# Substitutions in a nanobody against a DUF960 domain-containing protein

The target is a DUF960 domain-containing protein from Mycoplasmatota.

Target sequence: MMKHKCTFSRSTRYLTRGISETVPLEIQIFMWSEIDKVVVAEQVDYLQVFEFKVKENHIEIEHRQEDPAYKKVHKVKKLNDYISLDQIKVFVIDDIDHSTMLLSSEY

Starting nanobody, numbered sequentially along the chain: EVQLVESGGGLVQAGGSLRLFCAASGFTFSSYLMAWLRQAPGKRREWVALILDDGTRLYADSVKDRFTISRDNAKNTVSLQMNSLKPEDTAIYFCARGDWLDFDLWGQGTQVTVSS

Co-folded model of the target and the binder:
Amino acid sequence: MMKHKCTFSRSTRYLTRGISETVPLEIQIFMWSEIDKVVVAEQVDYLQVFEFKVKENHIEIEHRQEDPAYKKVHKVKKLNDYISLDQIKVFVIDDIDHSTMLLSSEY
Amino acid sequence: EVQLVESGGGLVQAGGSLRLFCAASGFTFSSYLMAWLRQAPGKRREWVALILDDGTRLYADSVKDRFTISRDNAKNTVSLQMNSLKPEDTAIYFCARGDWLDFDLWGQGTQVTVSS
């Protein structure tokens, strides 16, 4: 299988209704900004994965990709609106001329 | 005074195009993210397109390949080019200003009606 060039272009980013209804806007912007950092480093996979775990005093947002291997866990202040994020997994997929953020349940 | 004023709405046949404009006044326009949202009769307001202060654009999947958001910081305007319009796009379209938390300023809206 041939690996395509991954750009995650800032001008052609899409998100599903599931994302817009489930994920607060500031968290969506945060996820895109973390992808931007990986793209700037030129070590980016077409599939970006974000996984959420709600803890007592914070939420953990794990950002990972497979090739090259990368994982970073962010701790973010917990707000009441964030409780619904627990155990949710988000995919962001680059498809050459656009990219889409979606819930894993929508894949 | 701080305000947003939309224009460019109207009646158009399915498959047609419209361009909406939003004029901003009374605030430092270039520092804010700007958005277009829409509300169809009997439905909740949904966002359609968003453009950050750095030019990053986000779109609802439902308008993929059909709508383009743009901003002109010199003229304090944001626009929405809508191509290949469908009856499902019929709604009141609102321009909104946001910071990283939420949308805090809205226009009165402009009606877009797409006939089949």

All structures and effects described here are computer predictions evaluated at the interface, not measurements.

## T56S

Computed binding goes down with T56S in the nanobody's CDR2. In the starting design, which is the first template, T56 hydrogen bonds to target R10 and rests against both R10 and R13. Serine keeps the hydroxyl but lacks the methyl group, so lost packing is a plausible cause, although the variant cannot be placed reliably on the target.

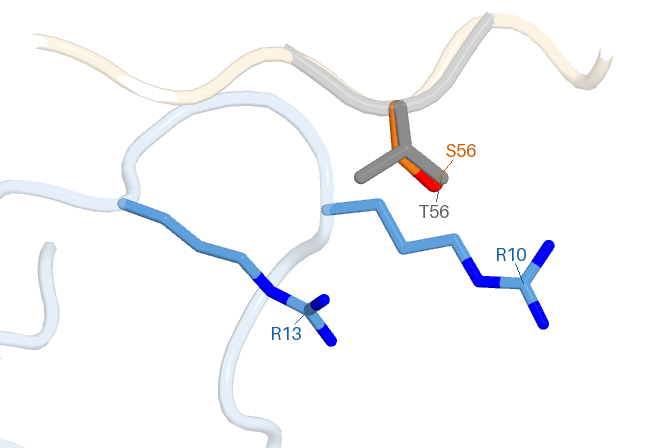
T56S beside target R10 and R13, with the old side chain in gray, the new one in orange and target residues in blue. Dashes in these pictures mark polar contacts in a single prediction; the text goes by what most predictions agree on, which may be fewer bonds.

## Y59A

Y59A, also in CDR2, is predicted to weaken binding. The backbone of Y59 hydrogen bonds to the backbone of target R13 and L15, and the residue lies against target Y14. Alanine could make the same backbone bonds, yet no dependable binding mode emerges, which suggests that the ring helps hold this segment in place.

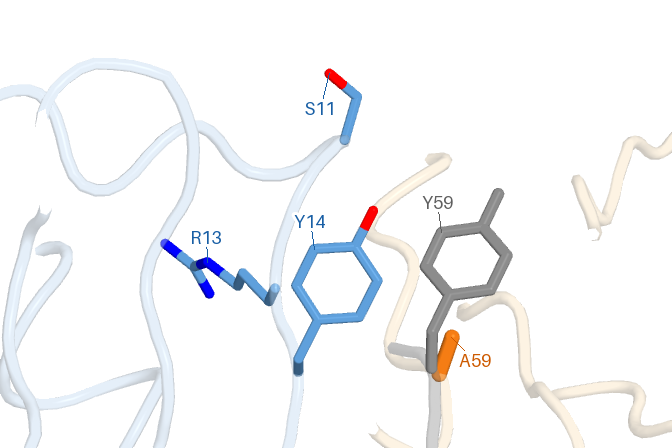
Y59A with target S11, R13 and Y14.

## T56Y

The calculation disfavors T56Y. Tyrosine has a hydroxyl too, but at the far end of a large ring that probably cannot reproduce threonine's fit against target R10 and R13. The modelled complex is too uncertain to show new contacts.

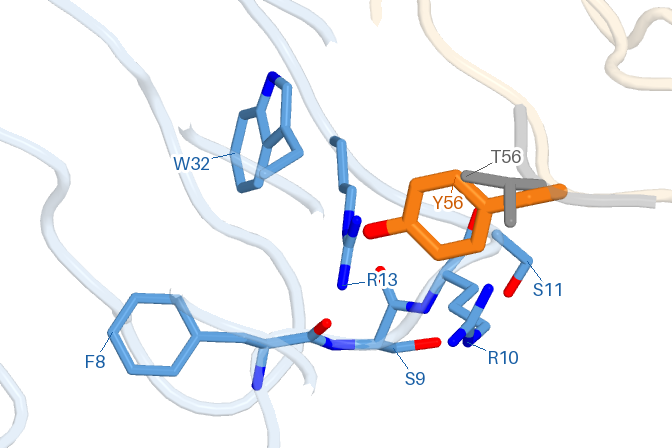
T56Y laid onto the template's pose, with target F8, S9, R10, S11, R13 and W32.

## L50I

L50I is predicted to strengthen binding. Leucine at this CDR2 position only grazes L25 on a target helix, whereas isoleucine, which branches closer to the backbone, settles against it. Nanobody L52 and W100 also gain contact with target I29, so the change of shape appears to seat the binder better on this hydrophobic patch. This variant becomes the template.

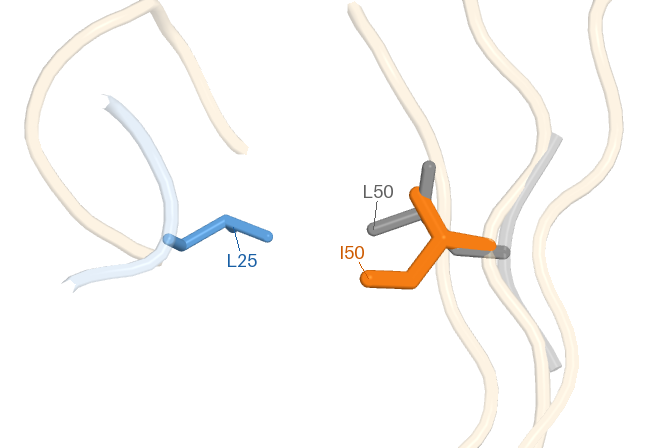
L50I next to target L25.

## L52N

Computed binding drops sharply with L52N. In the template, this CDR2 leucine leans on target I29. Asparagine is similar in size, but its polar amide is likely a poor partner for a hydrocarbon side chain, and the variant finds no convincing orientation on the target.

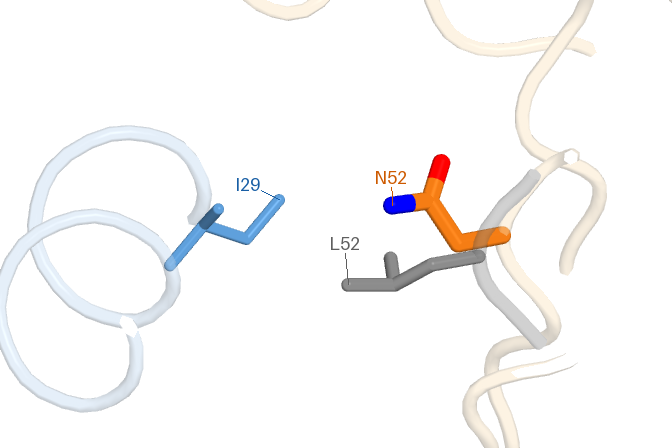
L52N next to target I29.

## Y59L

The Y59L variant is predicted to bind much more weakly, and its placement is unreliable. Leucine is hydrophobic but lacks a flat aromatic face. Together with the alanine result, this suggests that tyrosine's shape matters where it meets target Y14, between the backbone bonds to R13 and L15.

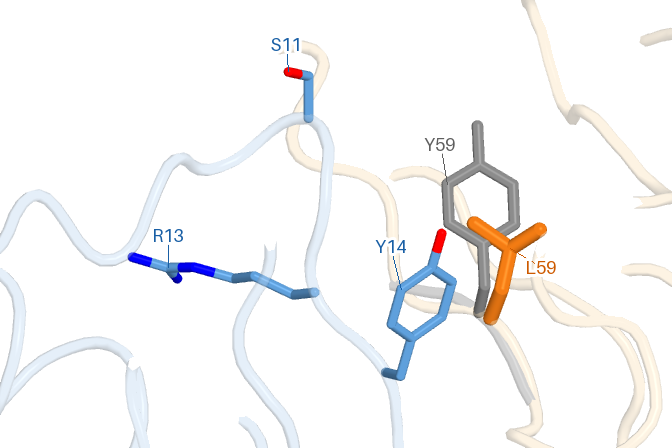
Y59L with target S11, R13 and Y14.

## T56I

T56I is strongly disfavored by the calculation. Isoleucine keeps threonine's branching, but it is larger and has no hydroxyl to offer target R10. There is no trustworthy complex to inspect, so a lost hydrogen bond and crowding near target R13 are only possible explanations.

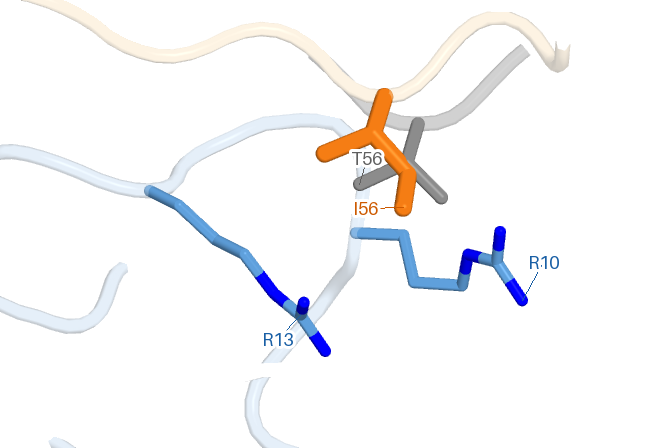
T56I beside target R10 and R13.

## R57K+L101S

Computed binding goes up with R57K+L101S. In CDR2, lysine keeps arginine's positive charge, its backbone hydrogen bond to target R10 and its contact with target S11. In CDR3, L101 sits against target E26, which the smaller serine hardly reaches. These contacts do not explain the gain, and neither substitution can be credited alone. Both join L50I in the template.

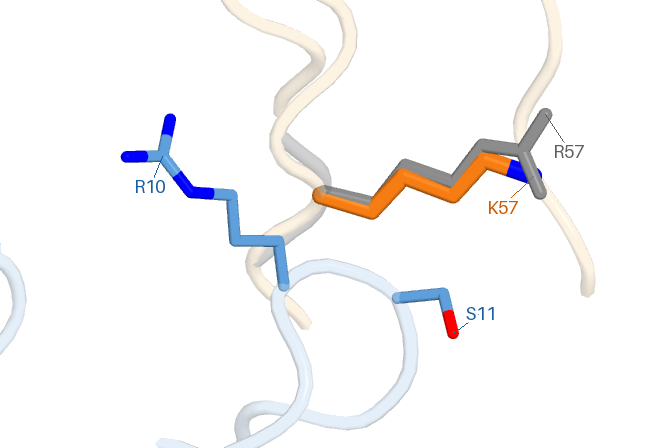
R57K with target R10 and S11.

## L52R+L58Y

L52R+L58Y is predicted to impair binding severely. Nanobody position 52 exchanges its contact with target I29 for a positive charge close to target R10. Tyrosine at CDR2 position 58 keeps leucine's contacts with target R13 and W32 and adds L15 and I29. Charge repulsion may outweigh the extra packing, but the larger ring could also be at fault.

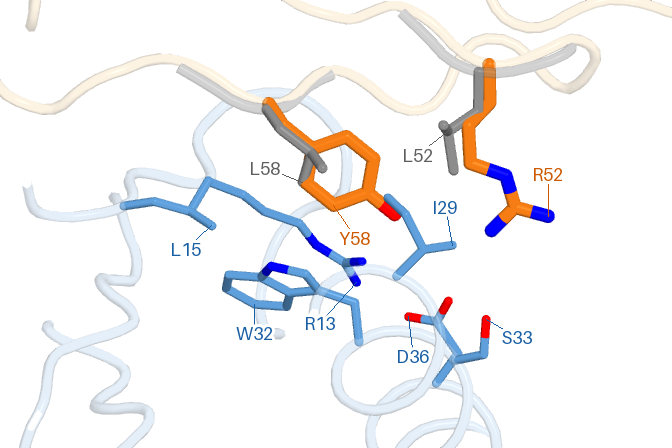
L52R+L58Y with target R13, L15, I29, W32, S33 and D36.

## L58P

With L58P, computed binding falls steeply. Leucine lies against target R13 and W32, between nanobody residues 57 and 59, which both bond to the target's backbone. Proline offers less reach and restricts the main chain, so it may disturb both packing and pairing. The prediction does not settle on a credible complex.

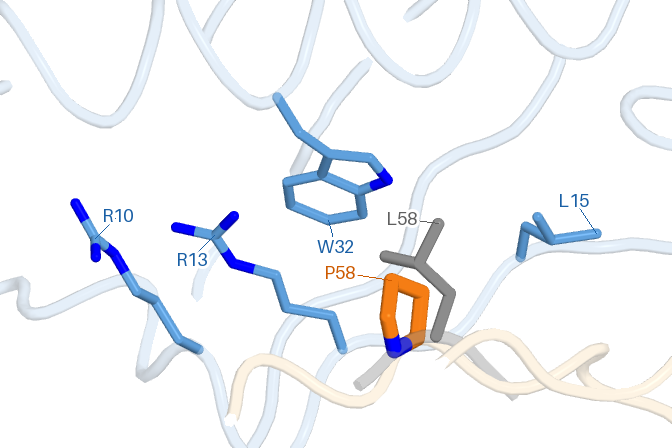
L58P among target R10, R13, L15 and W32.

## D54T

D54T is predicted to weaken binding greatly. This CDR2 aspartate forms a salt bridge with target R10, which neutral threonine cannot replace. The variant has no well-defined position on the target, consistent with the charge pair helping to anchor the loop.

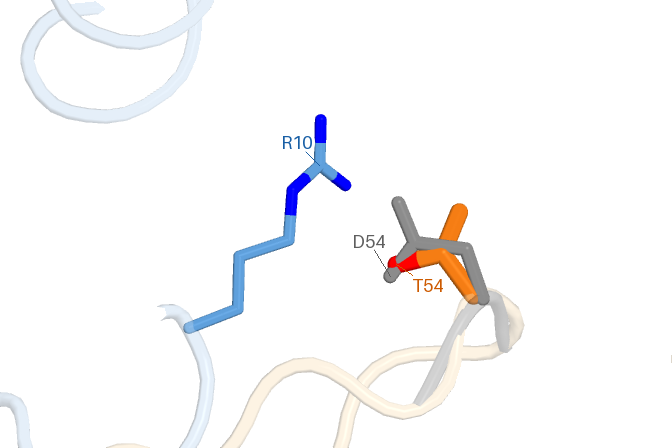
D54T laid onto the template's pose, with target R10.

## L58T

The calculation strongly disfavors L58T and leaves its binding geometry unresolved. Threonine is shorter and more polar than leucine and probably covers target R13 and W32 less well. Since it lacks proline's backbone constraint, the result suggests that the leucine side chain itself matters.

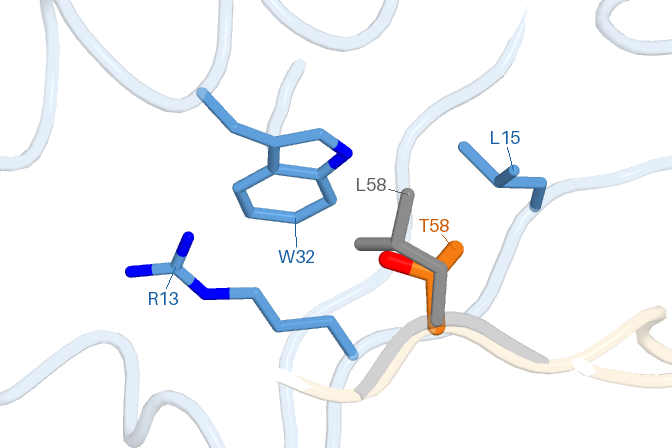
L58T laid onto the template's pose, with target R13, L15 and W32.

## W100H

The W100H variant is predicted to bind more tightly. In the current template, this CDR3 tryptophan makes a backbone hydrogen bond with target E26; histidine instead rests against target I29. The smaller ring may sit more comfortably on the helix, though this exchange of contacts does not fully explain the gain. W100H is carried into the template.

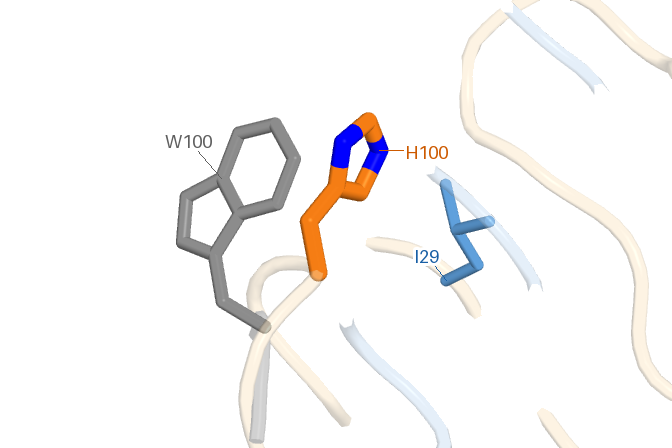
W100H next to target I29.

## K57S

Computed binding goes down with K57S. The backbone hydrogen bond to target R10 survives, but the contact with target S11 disappears. Arginine and lysine both make that contact, so a long side chain seems useful here, and their shared positive charge may also contribute.

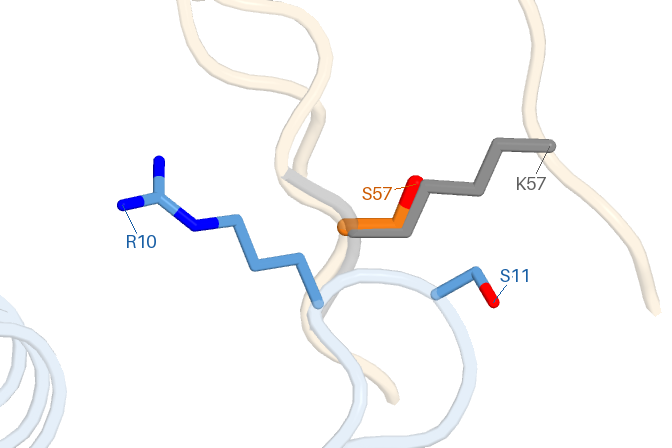
K57S with target R10 and S11.

## Y59L+S101F

Y59L+S101F is predicted to impair binding. Here L59 retains the backbone bonds to target R13 and L15 and still touches Y14, while F101 makes fuller contact with target E26 than serine does. The contacts therefore give no clear cause. Y59L is suspect because it is disfavored alone in an earlier template, but a hydrophobic ring beside a glutamate may also carry a cost.

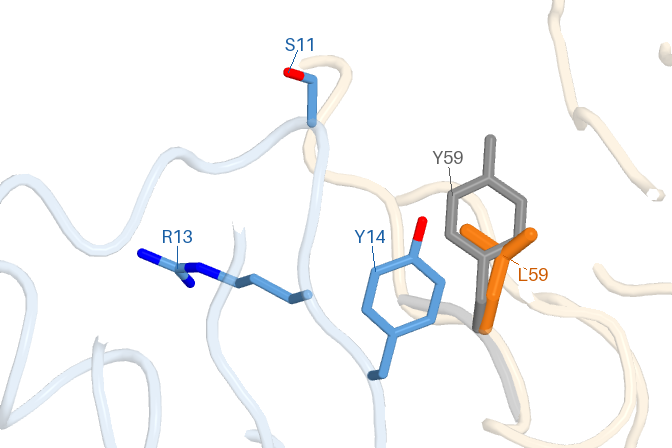
Y59L, from Y59L+S101F, with target S11, R13 and Y14.

## T56W

T56W sends computed binding far down. Tryptophan is probably too bulky for the place threonine occupies against target R10 and R13, and it lacks the hydroxyl. As with tyrosine at this position, no reliable arrangement of the complex emerges.

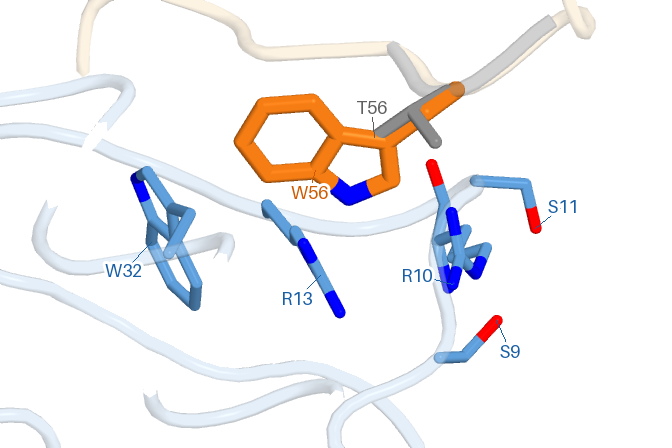
T56W laid onto the template's pose, with target S9, R10, S11, R13 and W32.

## T56S+H100Y

The T56S+H100Y variant is predicted to bind more weakly. S56 still touches and hydrogen bonds to target R10 but loses R13, while Y100 contacts target I29 as histidine does. Elsewhere, nanobody D61 loses its packing against target L15. The lost R13 contact fits a role for threonine's methyl group, although H100Y may share responsibility for the decline.

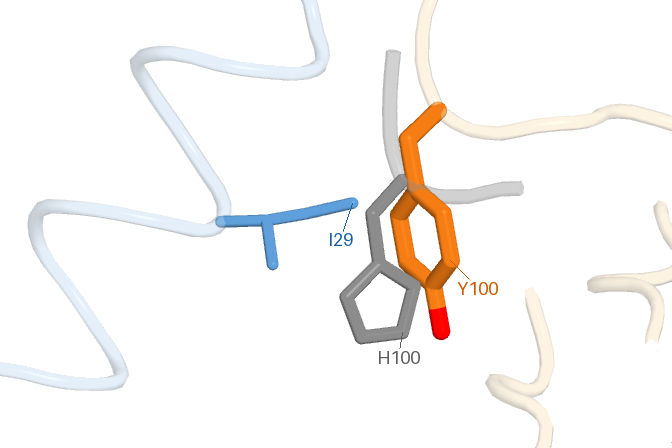
H100Y next to target I29.

## The final design: L50I+R57K+W100H+L101S

The best design carries L50I+R57K+W100H+L101S. It is predicted to bind far more tightly than the starting nanobody, with moderate confidence in the modelled interface.

Final sequence: EVQLVESGGGLVQAGGSLRLFCAASGFTFSSYLMAWLRQAPGKRREWVAIILDDGTKLYADSVKDRFTISRDNAKNTVSLQMNSLKPEDTAIYFCARGDHSDFDLWGQGTQVTVSS

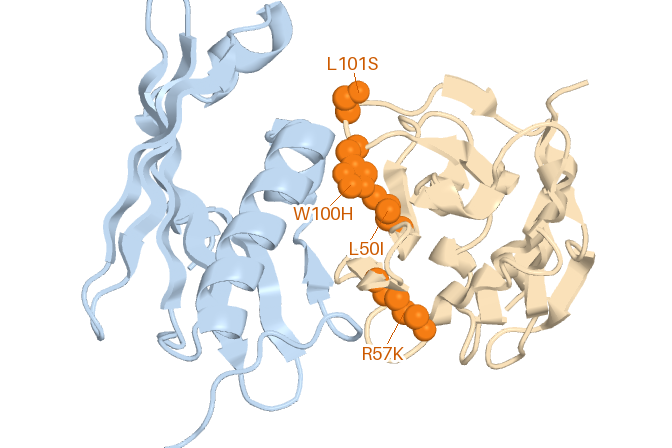
The whole final complex, with the target in pale blue, the nanobody in pale orange and the side chains of L50I+R57K+W100H+L101S as orange spheres.

## What this target wants from a binder

The predictions favor a CDR2 that pairs with the target's backbone at R10, R13 and L15 through nanobody positions 57 and 59. Around target R10, they favor a negative charge at 54, threonine's compact combination of hydroxyl and methyl at 56, and a long basic residue such as lysine at 57. Leucine at 58 suits target R13 and W32, and tyrosine at 59 suits target Y14.

The target's helical patch at L25 and I29 appears to reward well-fitted nonpolar contact. Nanobody I50 and F103 meet L25, and histidine is favored over tryptophan at 100, beside I29. Leucine is the preferred residue among those tried at 52, although its I29 contact is not evident in the final model. Serine at 101 is supported only in combination with K57.

The framework also takes part in the modelled interface, though no variant tests it. Nanobody E46 forms a salt bridge with target R17, W47 lies against target L15 and S20, D61 contacts target L15 and T16, and K64 meets target Y14 and H98.

The calculations argue against polar or positive residues at nanobody position 52, removing the charge at 54, making 56 smaller or larger, shortening 57 or 58, and giving up the aromatic ring at 59. They favor preserving the chemistry of residues 54 to 59 while refining the fit against the target helix.